# Side-chain changes in a minibinder against a Methylomagnum thioredoxin

Our target is a thiol-disulfide isomerase, or thioredoxin, from Methylomagnum ishizawai.

Target sequence: MKIKLGLWLAVAWVAVLAWRGFAGGVSPEVVFMSLQGERIRLGDLRGHPVLVSFWASDCRACVEEMPALAALHREYAGRGFKLVAVAMRYDVPNHVVELSRAARLPYVVALDPLGEIAAAFGEVELVPNHFLLDPQGRVVLHKLGRVSAEELSPLIEPMLGEN

Starting minibinder: SEEERLEADKKRFVSELKSIKERNKGNPEKAKAAMREFFDFYMIVKRFYLKSPEEQKKVDKLEKLVKKELEKFLKALD

The predicted pose of the binder on its target:
């Protein structure tokens, strides 16, 4: 009885660890092209928590969460947090530029004109769509729909450096 | 209803101010600056989609409500 219980506890732990591994699937290797023409390899962001957010300028829910995302970025960027907002392929580049400028977005805004980034992240079609990556590039949160600072901060905080 | 939407928008705004306050514990000047920046961007976003005078009136009403909440948070940090 006690030996079998020990084996079942070990199996349960392996199952929990395996389940966590499935939930935290490995992010793809992509290159973001910022509105300023800067190339940013996702692999070069290793060592930092990264939020990859898919959005569109005609998506009211996406745009309405931007102030909260900007606030998070301003608070956490000095401690290593990275945020890359990927505009969907169907978006109009001039609208993306105008909104980014008007809102003075403090984080990277990238275009995805061939849809390659959206495809690499599992054929992203609906927005807002968020992938929080840990410093090893593993997806620790994938959410279709709005996110809040209250939801993201507890996940981001443990992954940040000191002051 | 319009009143329910305004209340939901106000609650979201307040929730974000609480989050800013928590993230900036021990630095009230930084918290206040972040809250003012959040309010400014919040209103830019809300006005980005305006199409009609009716929508303008709704956003103007929302601005008064959320600015009142902002002033409460700023005063509490003084």

Every structure and every effect on binding here is a computed estimate, and none has been measured.

## 1. F38W

We begin with F38W, in the binder's second helix, and predicted affinity falls sharply. In the starting design, F38 rests against the target's P67 and A68. With tryptophan there, the complex can no longer be placed reliably. Proline and alanine offer a compact, nonpolar surface, and a reasonable inference is that phenyl fits it while the larger indole does not. The starting design remains our running best.

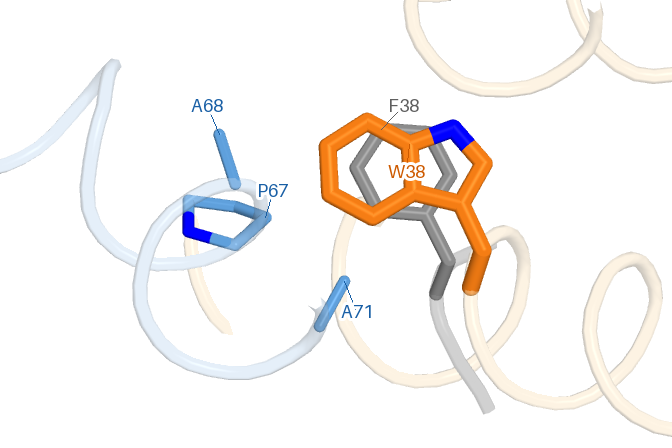
F38W is shown beside target P67, A68 and A71, with the old side chain in gray, the new one in orange and the target's residues in blue. Each close-up shows one of several predicted models, with close polar atoms joined by dashes; the text follows the consensus of the predictions, so the two can differ.

## 2. R23M

Next comes R23M, in the binder's first helix, which is predicted to be deleterious. The arginine lies against the target's L72 and Y76. Methionine might seem a natural partner for those two, yet the variant has no dependable binding arrangement. Perhaps arginine's reach or its charged tip matters as well as its aliphatic stem. We keep R23.

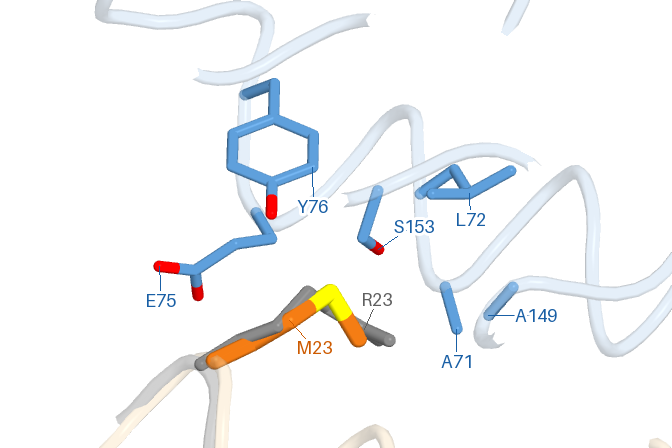
R23M is shown with target A71, L72, E75, Y76, A149 and S153.

## 3. E16Q

With E16Q, also in the first helix, predicted affinity decreases. The binder's glutamate touches the target's A68, while the glutamine variant leaves the docking uncertain. This mutation keeps the size and removes the negative charge, so charge may matter here, although contact with an alanine does not tell us why. E16 stays.

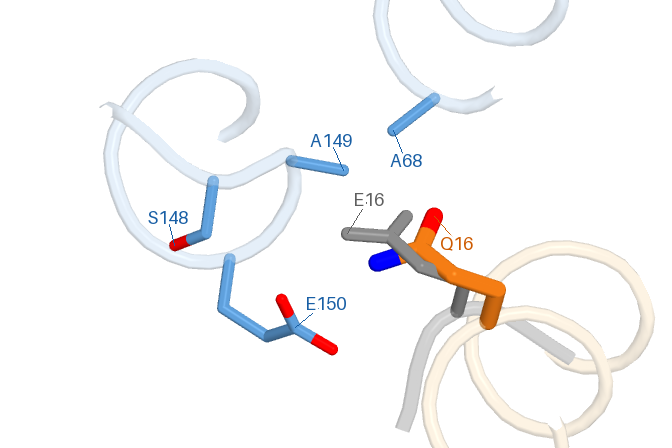
E16Q is shown with target A68, S148, A149 and E150.

## 4. F48N

F48N, late in the binder's second helix, is predicted to be neutral. Phenylalanine leans on the target's L99, and asparagine meets A102 instead. Next door, the binder's Y49 shifts its hydrogen bonding from the backbone of target S57 to that of D58 and R60, and the binder's F38 loses touch with target A68. The interface seems able to adjust to a small polar residue here, but with nothing gained we retain F48.

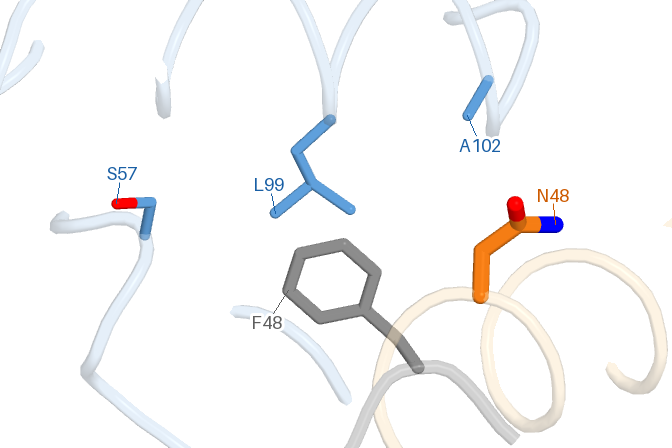
F48N is shown with target S57, L99 and A102.

## 5. K46R

Now take K46R, in the second helix: predicted affinity increases. The binder's lysine forms a salt bridge with the target's E64. Arginine keeps that bridge and also lays its side chain against the glutamate. Its broad guanidinium group pairs well with a carboxylate, and the closer fit plausibly outweighs a new proximity to the target's positively charged R146. The K46R variant becomes the running best.

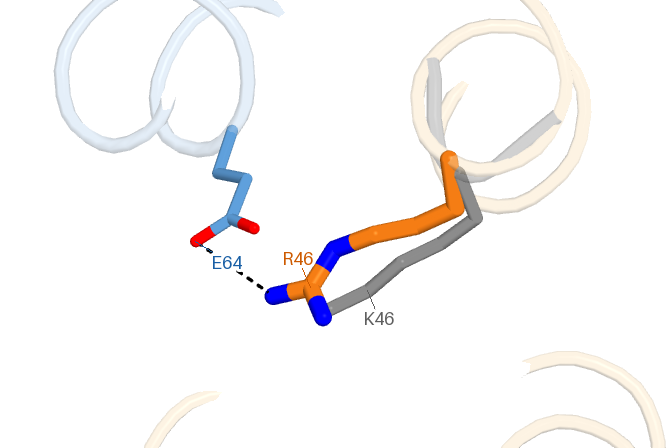
K46R is shown with target E64.

## 6. F38R

On that background we try F38R, which is predicted to be strongly deleterious. The contact between the binder's phenyl ring and target P67 and A68 gives way to a complex with no trustworthy arrangement. Neither of those side chains can compensate a positive charge. Taken with the tryptophan result, this suggests that the site needs both nonpolar character and a particular size. F38 stays.

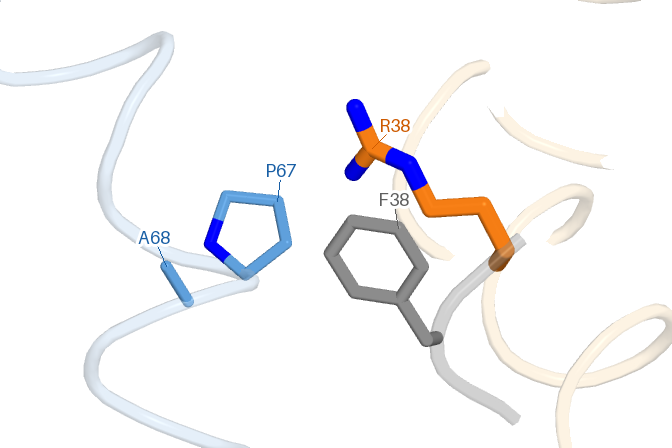
F38R is shown with target P67 and A68.

## 7. Y42K

Y42K, one turn along the same helix, brings a large decrease in predicted affinity. The binder's tyrosine only grazes the target's P67, yet with lysine the binding mode becomes uncertain. So light a contact hardly explains the loss. The ring may support neighbouring side chains, or a charge may be unwelcome beside this nonpolar patch. We keep Y42.

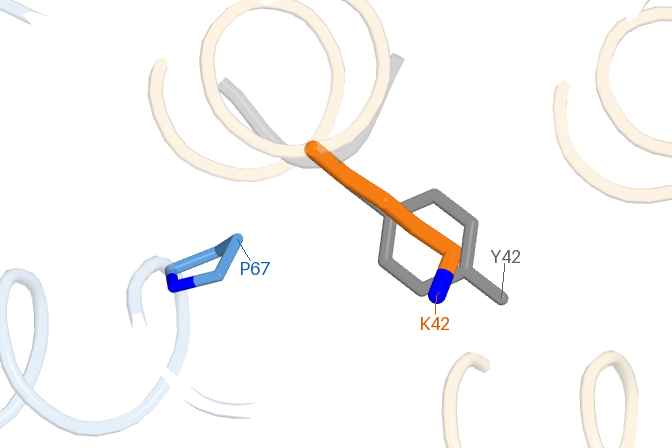
Y42K is shown with target P67.

## 8. E37A

For E37A, in the second helix, the predicted effect is deleterious. The binder's glutamate lies along the target's R74 and forms a salt bridge with it. Alanine, short and uncharged, makes no consistent contact with the target. Losing that charge pair is the likely cost, and the running best still carries K46R alone.

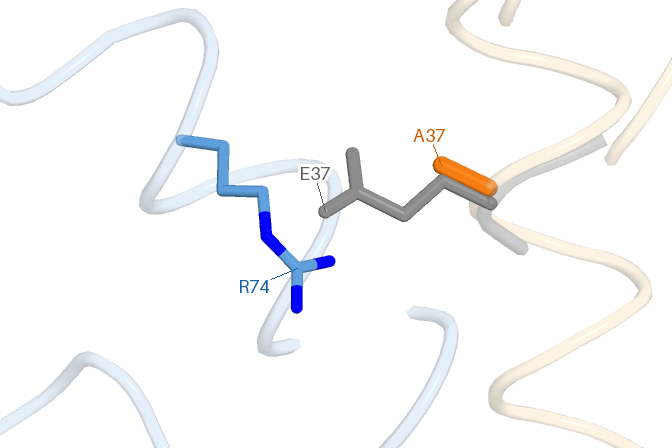
E37A is shown with target R74.

## 9. F41M

We turn to F41M, in the middle of the second helix, and predicted affinity increases substantially. In the running best, the binder's F41 contacts target P67 and A70. Methionine holds on to both and also reaches A103 and L105, while the binder's Y42 settles against target P67.

Why might a slimmer side chain do more? Methionine is flexible and unbranched, so it can probably follow a nonpolar recess that a rigid ring cannot fill. We carry this forward, and the running best is now F41M+K46R.

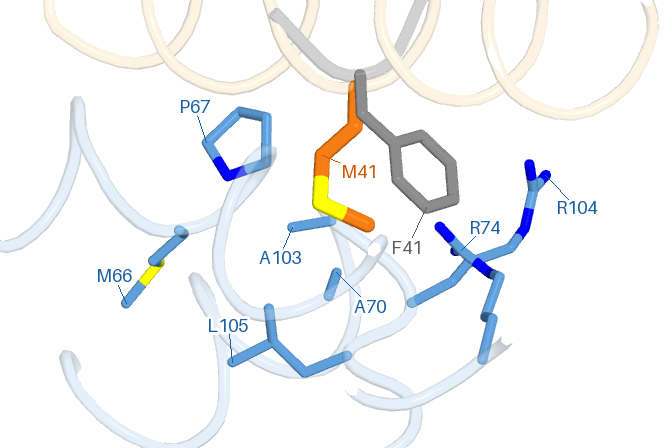
F41M is shown with target M66, P67, A70, R74, A103, R104 and L105.

## 10. A34F

A34F, earlier in the second helix, leaves predicted affinity essentially unchanged. The binder's alanine just brushes the target's E75. Phenylalanine spreads over R74 and E75, and the binder's R23 picks up target S153. More contact need not mean a better design: covering charged, water-loving residues with a phenyl ring may cost about as much as it returns. We keep A34.

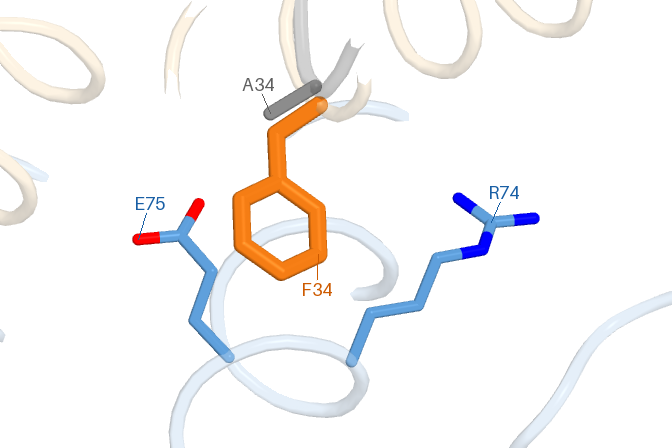
A34F is shown with target R74 and E75.

## 11. E16D

Back in the first helix, E16D is predicted to be neutral. The shorter aspartate scarcely reaches the target's A68, which glutamate rests on. Elsewhere, binder I20 meets target A71, and binder I44 meets target A102. Compare glutamine, which kept the length, lost the charge and lowered predicted affinity. Although the backgrounds differ, the pair suggests that negative charge matters more here than reach. The running best keeps E16.

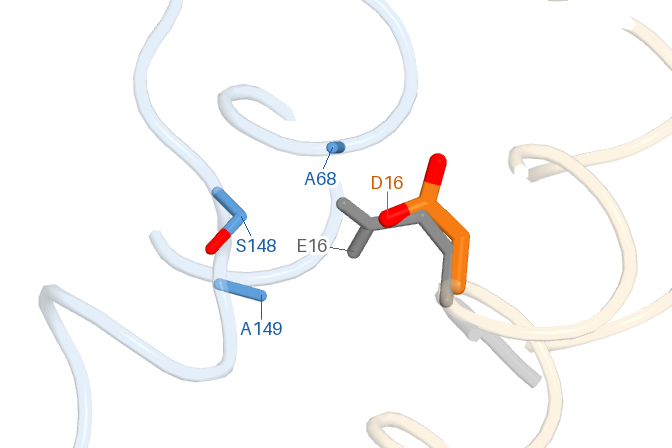
E16D is shown with target A68, S148 and A149.

## 12. Y49F

With Y49F, in the loop after the binder's second helix, predicted affinity holds steady. Tyrosine hydrogen-bonds to the backbone of target S57 and lies against S57, R60 and V63. Phenylalanine lacks the hydroxyl and retains only the contact with S57. That hydrogen bond apparently adds little, perhaps because water can satisfy the same groups. The mutation is not carried forward.

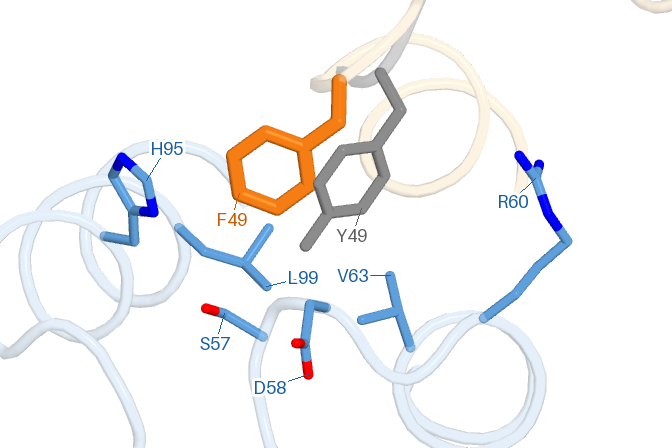
Y49F is shown with target S57, D58, R60, V63, H95 and L99.

## 13. F48Y

F48Y makes no appreciable difference to predicted affinity. In the running best, the binder's F48 touches target E98, L99 and A102, and tyrosine keeps L99 and A102. Binder S15 gains a hydrogen bond to target E150, while binder M41 loses target A103. As with asparagine, a polar group seems to be tolerated without being rewarded, so F48 stays.

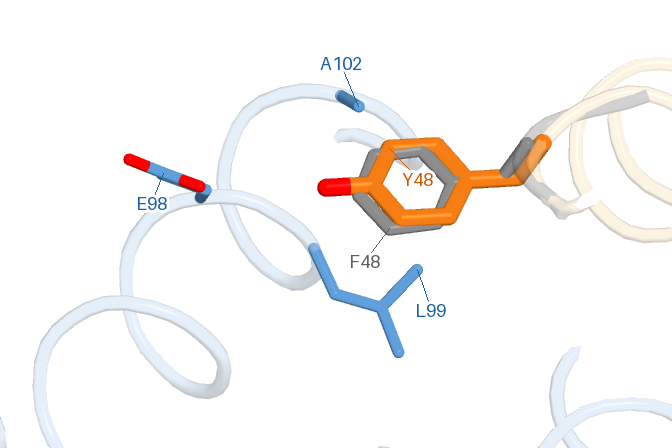
F48Y is shown with target E98, L99 and A102.

## 14. F38W

Here we apply F38W to the F41M+K46R background, and it is predicted to be highly deleterious. Once again, replacing the binder's phenylalanine over target P67 and A68 leaves no reliable docking. Having methionine nearby at binder position 41 does not rescue it, which strengthens the inference that this site demands a specific shape. We retain F38.

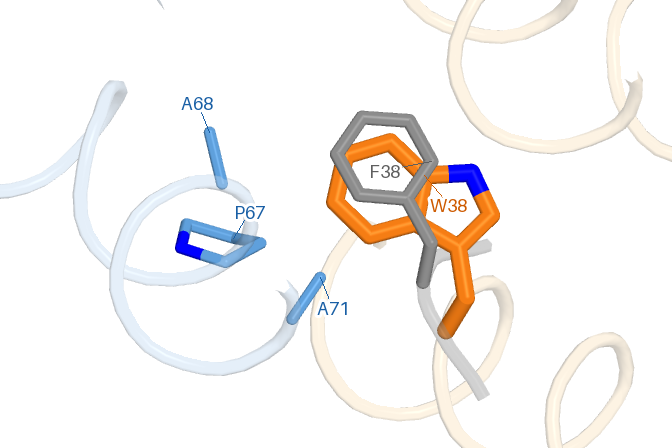
F38W is shown with target P67, A68 and A71.

## 15. Y49H

The predicted effect of Y49H is neutral. Histidine preserves the hydrogen bond to the backbone of target S57 but gives up tyrosine's packing against S57, R60 and V63. Meanwhile, binder V45 gains contact with target M66. Phenylalanine dropped the hydrogen bond and histidine drops the packing, so neither feature looks essential on its own. The running best is unchanged.

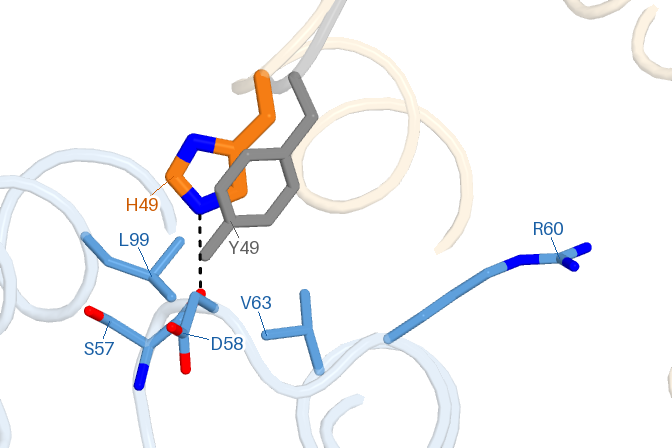
Y49H is shown with target S57, D58, R60, V63 and L99.

## 16. F48M

With F48M, predicted affinity stays about where it was. Where the binder's ring touches target E98, L99 and A102, methionine lies against A102 and A103. Binder S15 again finds a hydrogen bond to target E150. The substitution that helped at position 41 brings no such gain here, presumably because this spot accommodates varied side chains about equally. F48 remains.

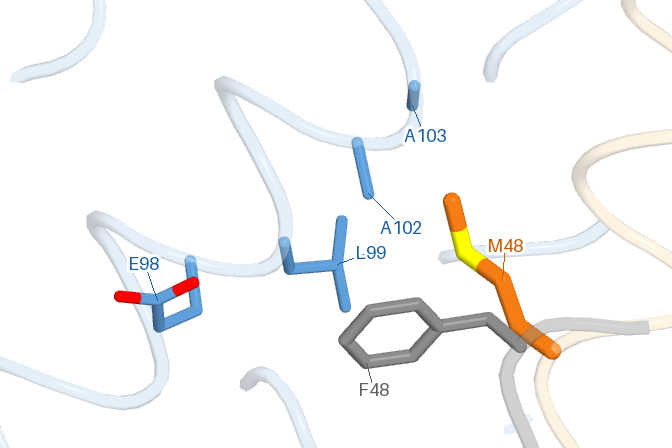
F48M is shown with target E98, L99, A102 and A103.

## What the predictions favor

The best design overall is F41M+K46R, with a confidently modelled interface and much higher predicted affinity than the start.

Final minibinder: SEEERLEADKKRFVSELKSIKERNKGNPEKAKAAMREFFDMYMIVRRFYLKSPEEQKKVDKLEKLVKKELEKFLKALD

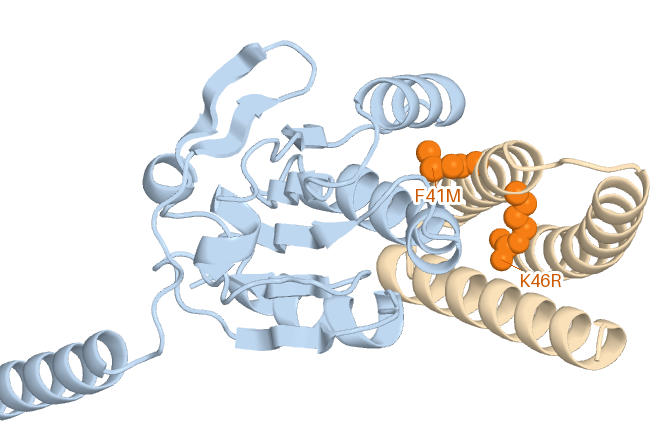
The final complex is shown with the target in pale blue, the binder in pale orange and the mutated side chains, M41 and R46, as orange spheres.

So what does this target want? The predictions favor a closely fitted nonpolar centre around its P67, supplied by the binder's second helix. That means phenylalanine at binder position 38, flexible methionine at 41 reaching toward target A103 and L105, and tyrosine at 42. Around that centre, they favor complementary charges: binder E37 against target R74, and binder R46 against target E64. On the binder's first helix, they favor an acidic residue at 16 and arginine at 23, which in the final model lies against target L72 and Y76 and forms a salt bridge with E75.

Binder positions 34, 48 and 49 tolerate the substitutions tried, with no predicted gain. The changes to avoid, on these predictions, are extra bulk or positive charge at 38, lysine at 42, and removing the charges at 16, 23 or 37.